The target is an Asp23/Gls24 family envelope stress response protein from Bacillota.

Target sequence: MKSSSMNTHMGNISIDNEVIAQYAGSVAMECFGIVGMAGINVRDGVFGLLKKESMTRGINVSLTPEGKLVIDFHVIVSYGVNIPTVADNLIDSVRYKVEEFTGLEIEKMNVFVEGVKVID

Starting binder sequence: SVGEVIAIIGRLLALVAKVLILQVKKADPENPEKVRKAAREIKKLVERKFEEAKKKLEETGGKEIVTIIIQTEFNGKIYRPTVKYTPAN

Here is the predicted structure of the unmutated complex.
């Protein structure tokens, strides 16, 4: 089980990454152009679209020693979207909602576009 | 201070409660009354667990490990999100 932790001068406080990843993922899934999260298939090393119940495997959450969040998203986007725009909107939405919700500051977010899906 | 640790734990447990409620809503979207009942029980459990953790932190001066497990079962699935405090040493 992975967890995120923050240091205080009195000690370390940790929380299951799944909790933060579930919330961040729910925000990301509402963003235009995001088809879903991507996960690596260890058998062939190829990224694929994760099922909704497994989407947090495509989200990496950690805390800095200063107690700030670092969130990495691996996403599949819709064919034909403006990828930089989709990524910027995802970052803005997640930063706004997660920081307001948790009271934790996000130090860094990375969006890795792992694939494109054609929508008929 | 112990007060700062308690405040951080309180925020993280509030997050746990909101996420558990979201997961329960997703697990049975066609049964809003059952979901609403589960949400109330999750809130009560988290509140009780927070007060237990606060009391232990105050009594020990933050010098002992405090592990907070919010275990909830809904529609046969068990959720066990965990928050843990470990003193510096």
């Amino acid at each position: 089980m992975k967890s995120s932790s923050m240091n205080t001068h009195m000690g370390n406080i940790s929380i299951d990454n799944e909790v933060i990843a579930q919330y961040a993922g729910s925000v990301a899934m509402e963003c235009f152009g995001i088809v879903g999260m991507a996960g690596i298939n260890v058998r062939d090393g190829v990224f694929g679209l994760l099922k909704k119940e497994s989407m947090t495997r495509g989200i990496n959450v950690s805390l800095t020693p200063e107690g700030k969040l670092v969130i990495d998203f691996h996403v599949i986007v819709s064919y034909g979207v403006n990828i930089p725009t989709v990524a910027d909107n995802l970052i803005d939405s997640v930063r706004y909602k997660v920081e307001e919700f948790t009271g934790l500051e996000i130090e860094k977010m990375n969006v890795f576009v792992e694939g494109v899906k054609v929508i008929d | 201070s112990v007060g700062e640790v308690i405040a951080i734990i309180g925020r993280l447990l509030a997050l746990v409660a909101k996420v558990l409620i979201l997961q329960v809503k997703k697990a049975d979207p066609e049964n809003p009354e059952k979901v609403r009942k589960a949400a109330r029980e999750i809130k009560k459990l988290v509140e009780r667990k927070f007060e237990e953790a606060k009391k232990k932190l105050e009594e020990t001066g933050g010098k002992e490990i405090v592990t907070i497990i919010i275990q909830t079962e809904f529609n046969g699935k068990i959720y066990r999100p965990t928050v843990k405090y470990t003193p510096a040493n």

Every structure and every change in binding described here was predicted, not measured.

## Trial 1: Q23N

Q23N, in the binder's first helix, came out ahead of the starting design in the prediction and became the current lead. Glutamine had only grazed target Q22, whereas asparagine hydrogen-bonded to it. The shorter side chain probably held its amide at a better distance, with less flexibility to give up.

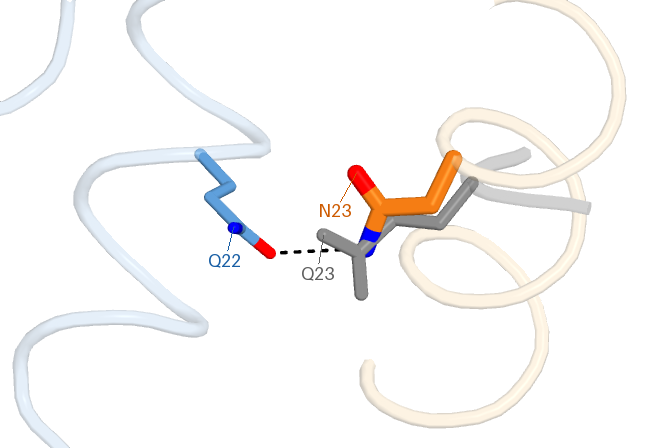
Q23N beside target Q22, with the old side chain in gray, the new one in orange and the target residue in blue. These views use one predicted model apiece and draw its polar contacts as dashes; the text follows the consensus of the predictions, so the two can differ.

## Trial 2: A88K

A88K, in the loop after binder strand 3, left predicted binding about the same and was not kept. Lysine preserved the backbone hydrogen bond to target M10 and added packing against target H9 and M10, but those contacts brought no evident benefit.

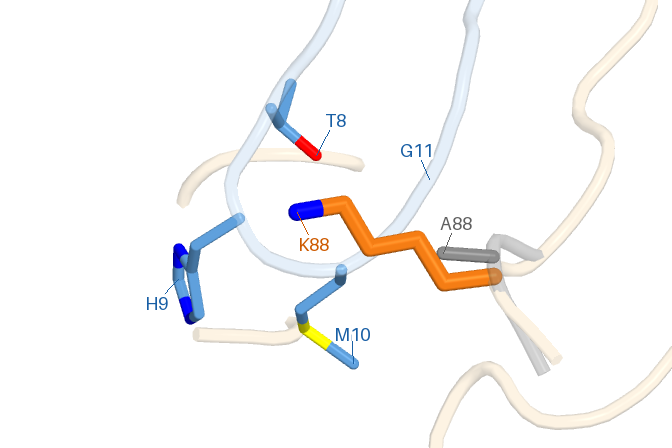
A88K with target T8, H9, M10 and G11.

## Trial 3: V16I

The helix 1 substitution V16I finished level with the current lead in the prediction, so valine stayed. Valine rested against target V19, and isoleucine reached target I15 as well. There seemed to be room for the extra carbon, but little to gain from it.

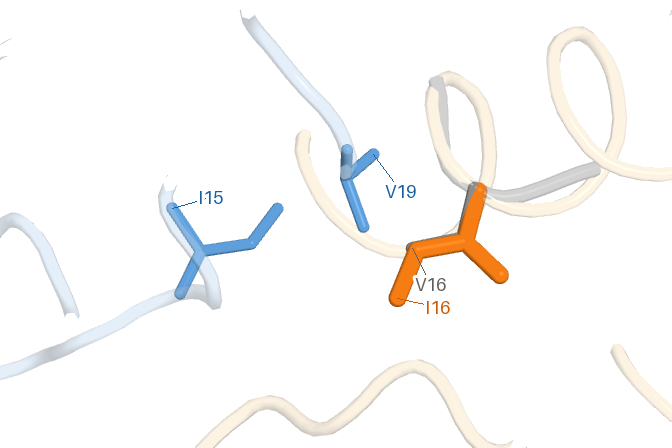
V16I with target I15 and V19.

## Trial 4: N23D

N23D came out behind in the prediction, and asparagine remained in helix 1. The hydrogen bond to target Q22 gave way to a faint contact. Elsewhere, binder L15 gained target I20, while binder I9 lost target I13. Aspartate resembles asparagine in shape but is charged and has no side-chain donor, suggesting that this position needed the amide as well as the short reach.

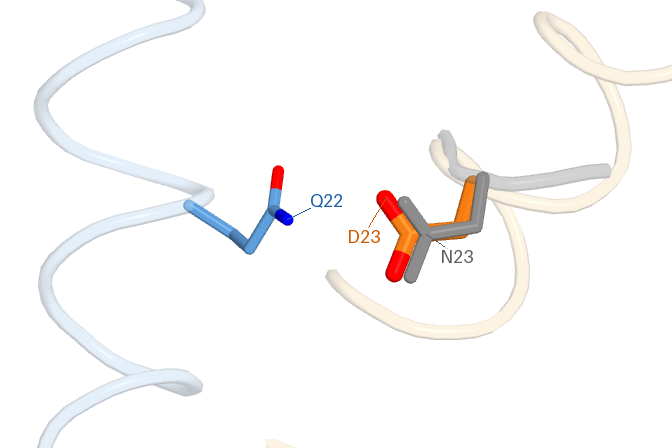
N23D next to target Q22.

## Trial 5: P81R

With P81R, in the loop before strand 3, the binder fell behind in the prediction, and proline was retained. Proline had lightly brushed target D16 and V19. Arginine lay against target V19 and hydrogen-bonded to target Q22, but binder L15 and V19 both lost their packing with target Y23. That loss, or a less rigid loop, may have outweighed the new bond.

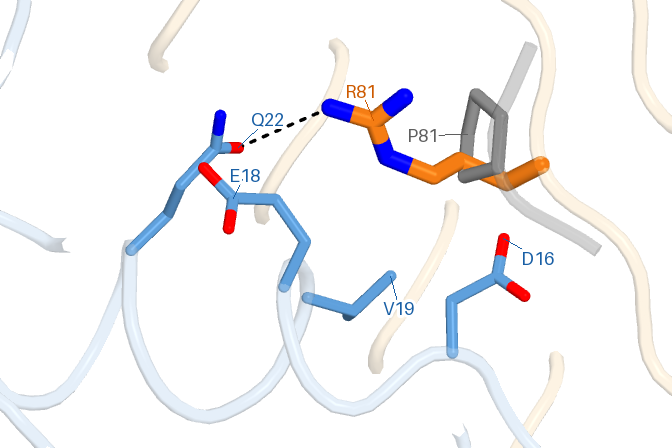
P81R among target D16, E18, V19 and Q22.

## Trial 6: A14G

A14G, in helix 1, moved the design ahead in the prediction and joined Q23N in the current lead. Neither alanine nor glycine made a lasting contact with the target, although binder R11 now leaned on target F101. Glycine usually destabilizes a helix, so a small adjustment that helped its neighbors is only a tentative explanation.

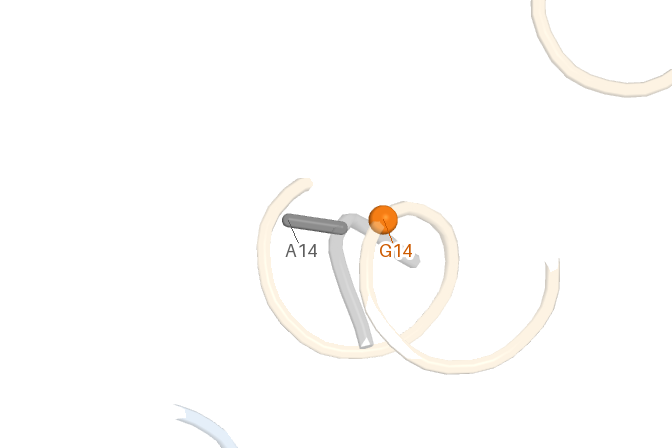
A14G, with no target residue near enough to be drawn.

## Trial 7: A88K

Tried again with G14 in place, A88K ran even with the current lead in the prediction and was left out. This time lysine made only the backbone hydrogen bond to target M10 that alanine already provided, an interaction that does not use the side chain.

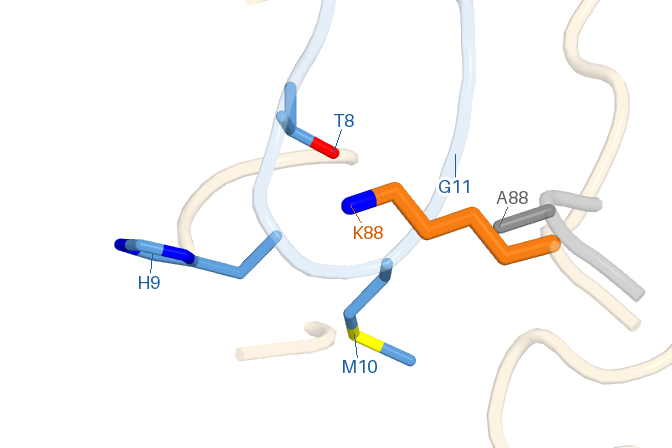
A88K in the G14 binder, near target T8, H9, M10 and G11.

## Trial 8: Y85M

The prediction put Y85M, in strand 3, behind the current lead, so it was dropped. Tyrosine had hydrogen-bonded to the backbone of target M10 while covering target M10 and G11. Methionine contacted target M10 and I13 but had no hydroxyl to supply that bond, a likely cost. Binder I9 also parted from target I13, and binder R11 from target F101.

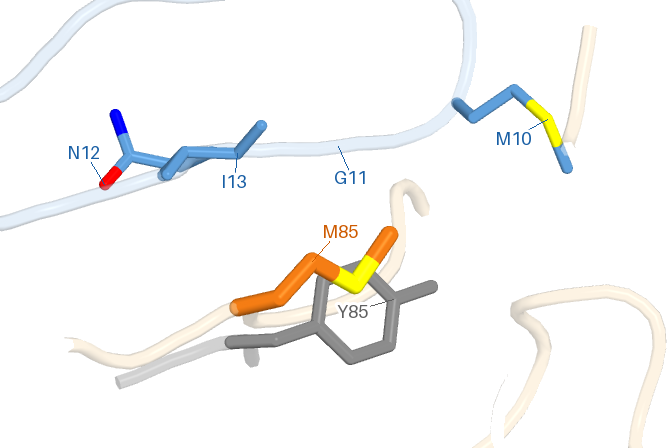
Y85M alongside target M10, G11, N12 and I13.

## Trial 9: R80M

R80M, in the loop before strand 3, came out behind in the prediction and was discarded. Both side chains only skimmed target D16, so the local contacts did not explain the result. Binder R11 lost its contact with target F101, which may point to an indirect effect.

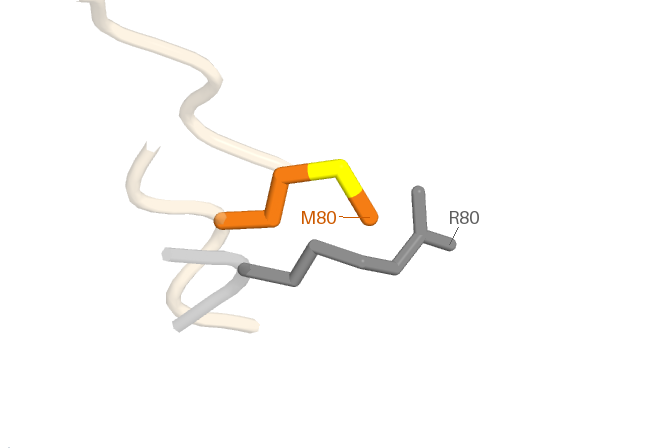
R80M, with no target residue close enough to appear.

## Trial 10: L22A

L22A, in helix 1, landed behind in the prediction, and leucine stayed. Its glancing contacts with target Y23 and S26 vanished with alanine. Binder L12 also lost target T102, and binder V16 lost target V19. Even from the edge of the interface, leucine may have helped seat the helix.

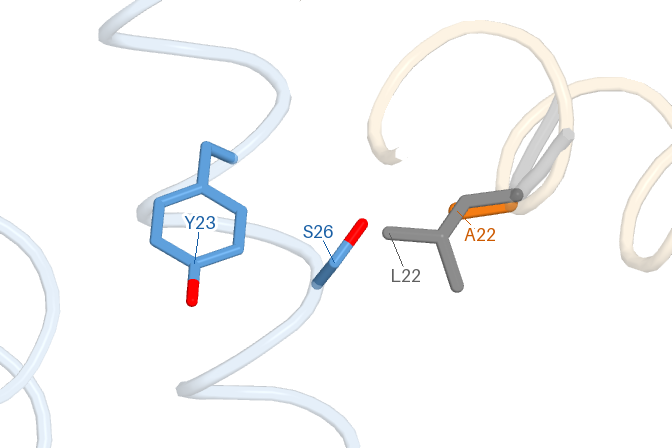
L22A near target Y23 and S26.

## Trial 11: A88V

A88V came out far behind in the prediction and was rejected. Valine kept the loop's backbone hydrogen bond to target M10 and added packing there, but contacts shifted along helix 1. Binder L15 gained target T102 and binder L22 gained target Y23, while binder V5, R11 and L12 lost target I13, F101 and T102, respectively. Since lysine had been tolerated here, valine's branching next to the backbone was a likelier cause than size alone.

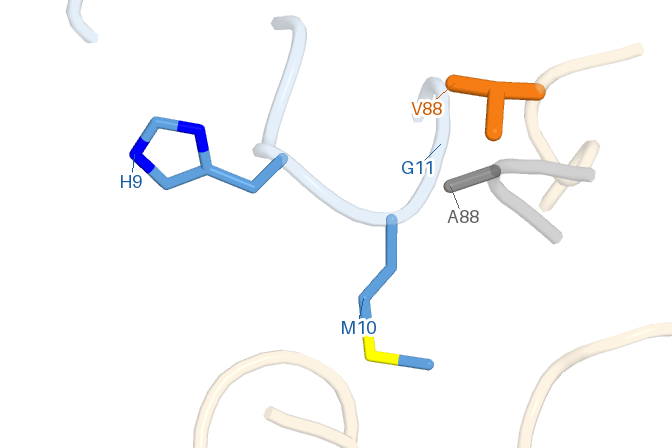
A88V beside target H9, M10 and G11.

## Trial 12: K18R

In helix 1, K18R left the design far behind in the prediction, so lysine was kept. Lysine had lain against both target Y23 and F101, whereas arginine held only F101. Binder R11 also lost target F101, and binder L12 lost target T102. The charge was unchanged, suggesting that lysine's slimmer shape suited these aromatic residues better than a broad guanidinium group.

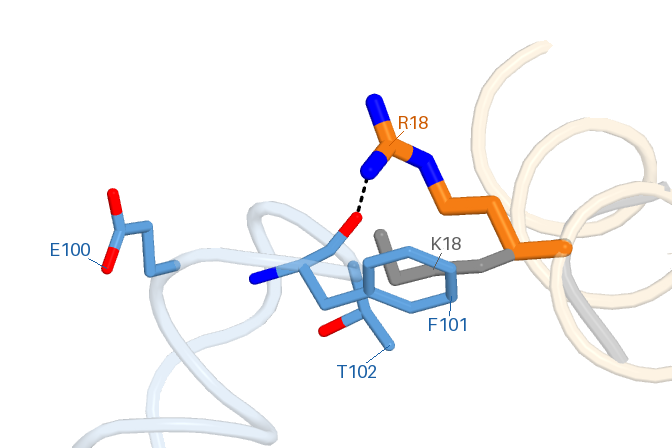
K18R with target E100, F101 and T102, the old binder superimposed on the new pose.

## Trial 13: R11M

R11M, also in helix 1, fell far behind in the prediction and was not carried forward. Methionine contacted target L104 in place of arginine's partner, target F101. Binder L15 gained target I20 but lost target Y23 and F101, and binder L12 lost target T102. The more hydrophobic residue apparently came at the expense of the helix's hold on the aromatic patch.

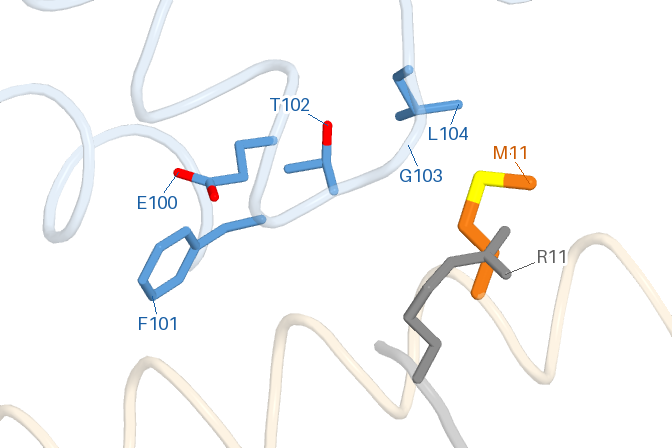
R11M with target E100, F101, T102, G103 and L104.

## Trial 14: V2L

V2L, at the start of helix 1, finished behind in the prediction and was set aside. Valine and leucine both sat against target M10, so the longer side chain found no new partner. Binder L12 lost target T102, but the contacts offered no clear local cause.

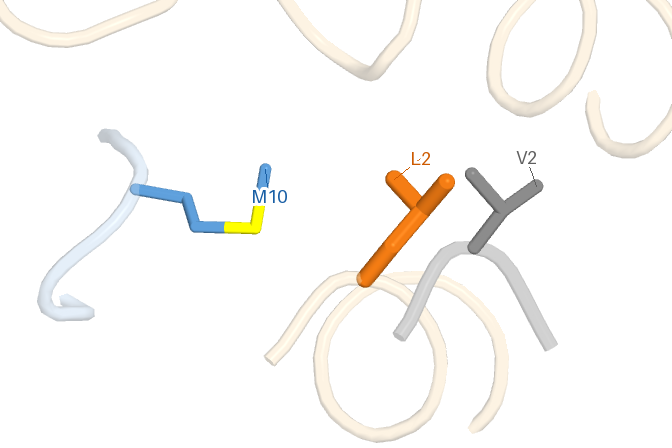
V2L next to target M10.

## Trial 15: R11P

The prediction placed R11P behind the current lead, and arginine stayed. Proline scarcely reached target F101, where arginine had packed. Binder E4 gained a hydrogen bond to target H9, while binder V16 lost target V19. Proline may have strained the helix, although methionine had fared worse. Both replacements gave up the packing against target F101, a plausible shared cost.

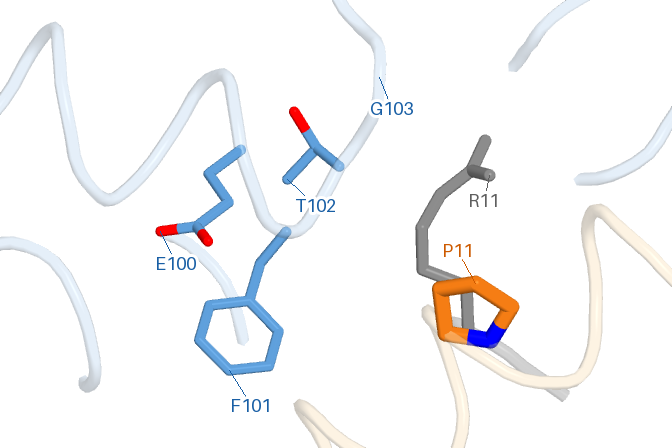
R11P near target E100, F101, T102 and G103.

## Trial 16: L15F

L15F, in the middle of helix 1, came out ahead in the prediction and was added to the current lead. Leucine had contacted target V19, Y23 and F101. Phenylalanine kept these and extended to target I15, I20 and T102, probably because its ring filled the largely hydrophobic patch more completely. Binder R11 gained target T102 and G103, and binder L12 gained target M6, although binder V16 lost target V19 and binder V19 lost target Q22.

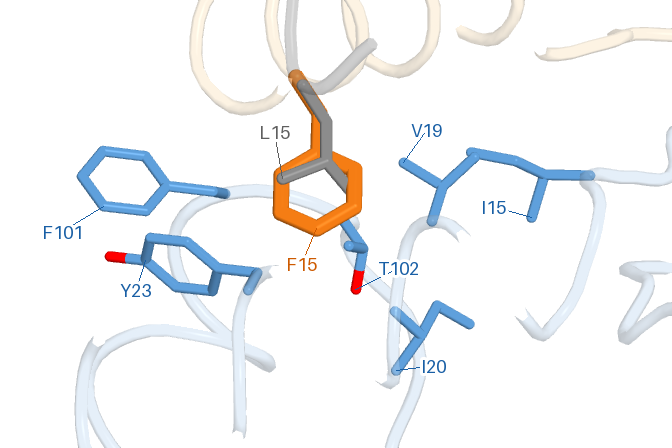
L15F among target I15, V19, I20, Y23, F101 and T102.

## What the predictions favor

The best design overall carried A14G/L15F/Q23N and came out far ahead of the starting binder in the prediction, with a confidently modelled interface.

Final binder sequence: SVGEVIAIIGRLLGFVAKVLILNVKKADPENPEKVRKAAREIKKLVERKFEEAKKKLEETGGKEIVTIIIQTEFNGKIYRPTVKYTPAN

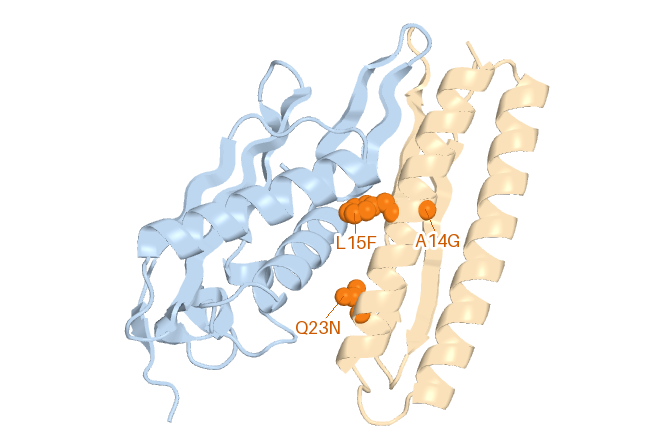
The whole final complex, with the target in pale blue, the binder in pale orange and the side chains changed by A14G/L15F/Q23N as orange spheres.

Against this target, the predictions favor a helix with a hydrophobic face, supported by a strand that pairs with the target's backbone. On the helix, the aliphatic binder residues V2, V5, I8, I9 and L12 cover target M6, M10, I13 and I15. An aromatic ring at binder position 15 suits the patch around target Y23 and F101, with arginine at 11, lysine at 18, valine at 19 and leucine at 22 packing alongside it. Binder position 23 does best with a short, neutral amide facing target Q22, and glycine is preferred to alanine at 14, apparently for indirect reasons.

Along the strand and the following loop, binder T82, K84, T86 and A88 make backbone hydrogen bonds to target D16, S14, N12 and M10, respectively. Tyrosine at binder position 85 adds both packing and a hydrogen bond.

The predictions weigh most heavily against valine at binder position 88, arginine at 18 and methionine at 11. They also disfavor aspartate at 23, proline at 11, leucine at 2, alanine at 22, arginine at 81 and methionine at 80 or 85. Several of these made a new contact while established ones disappeared, so a substitution is best judged across the whole interface, especially by whether the helix stays packed against target Y23, F101 and T102.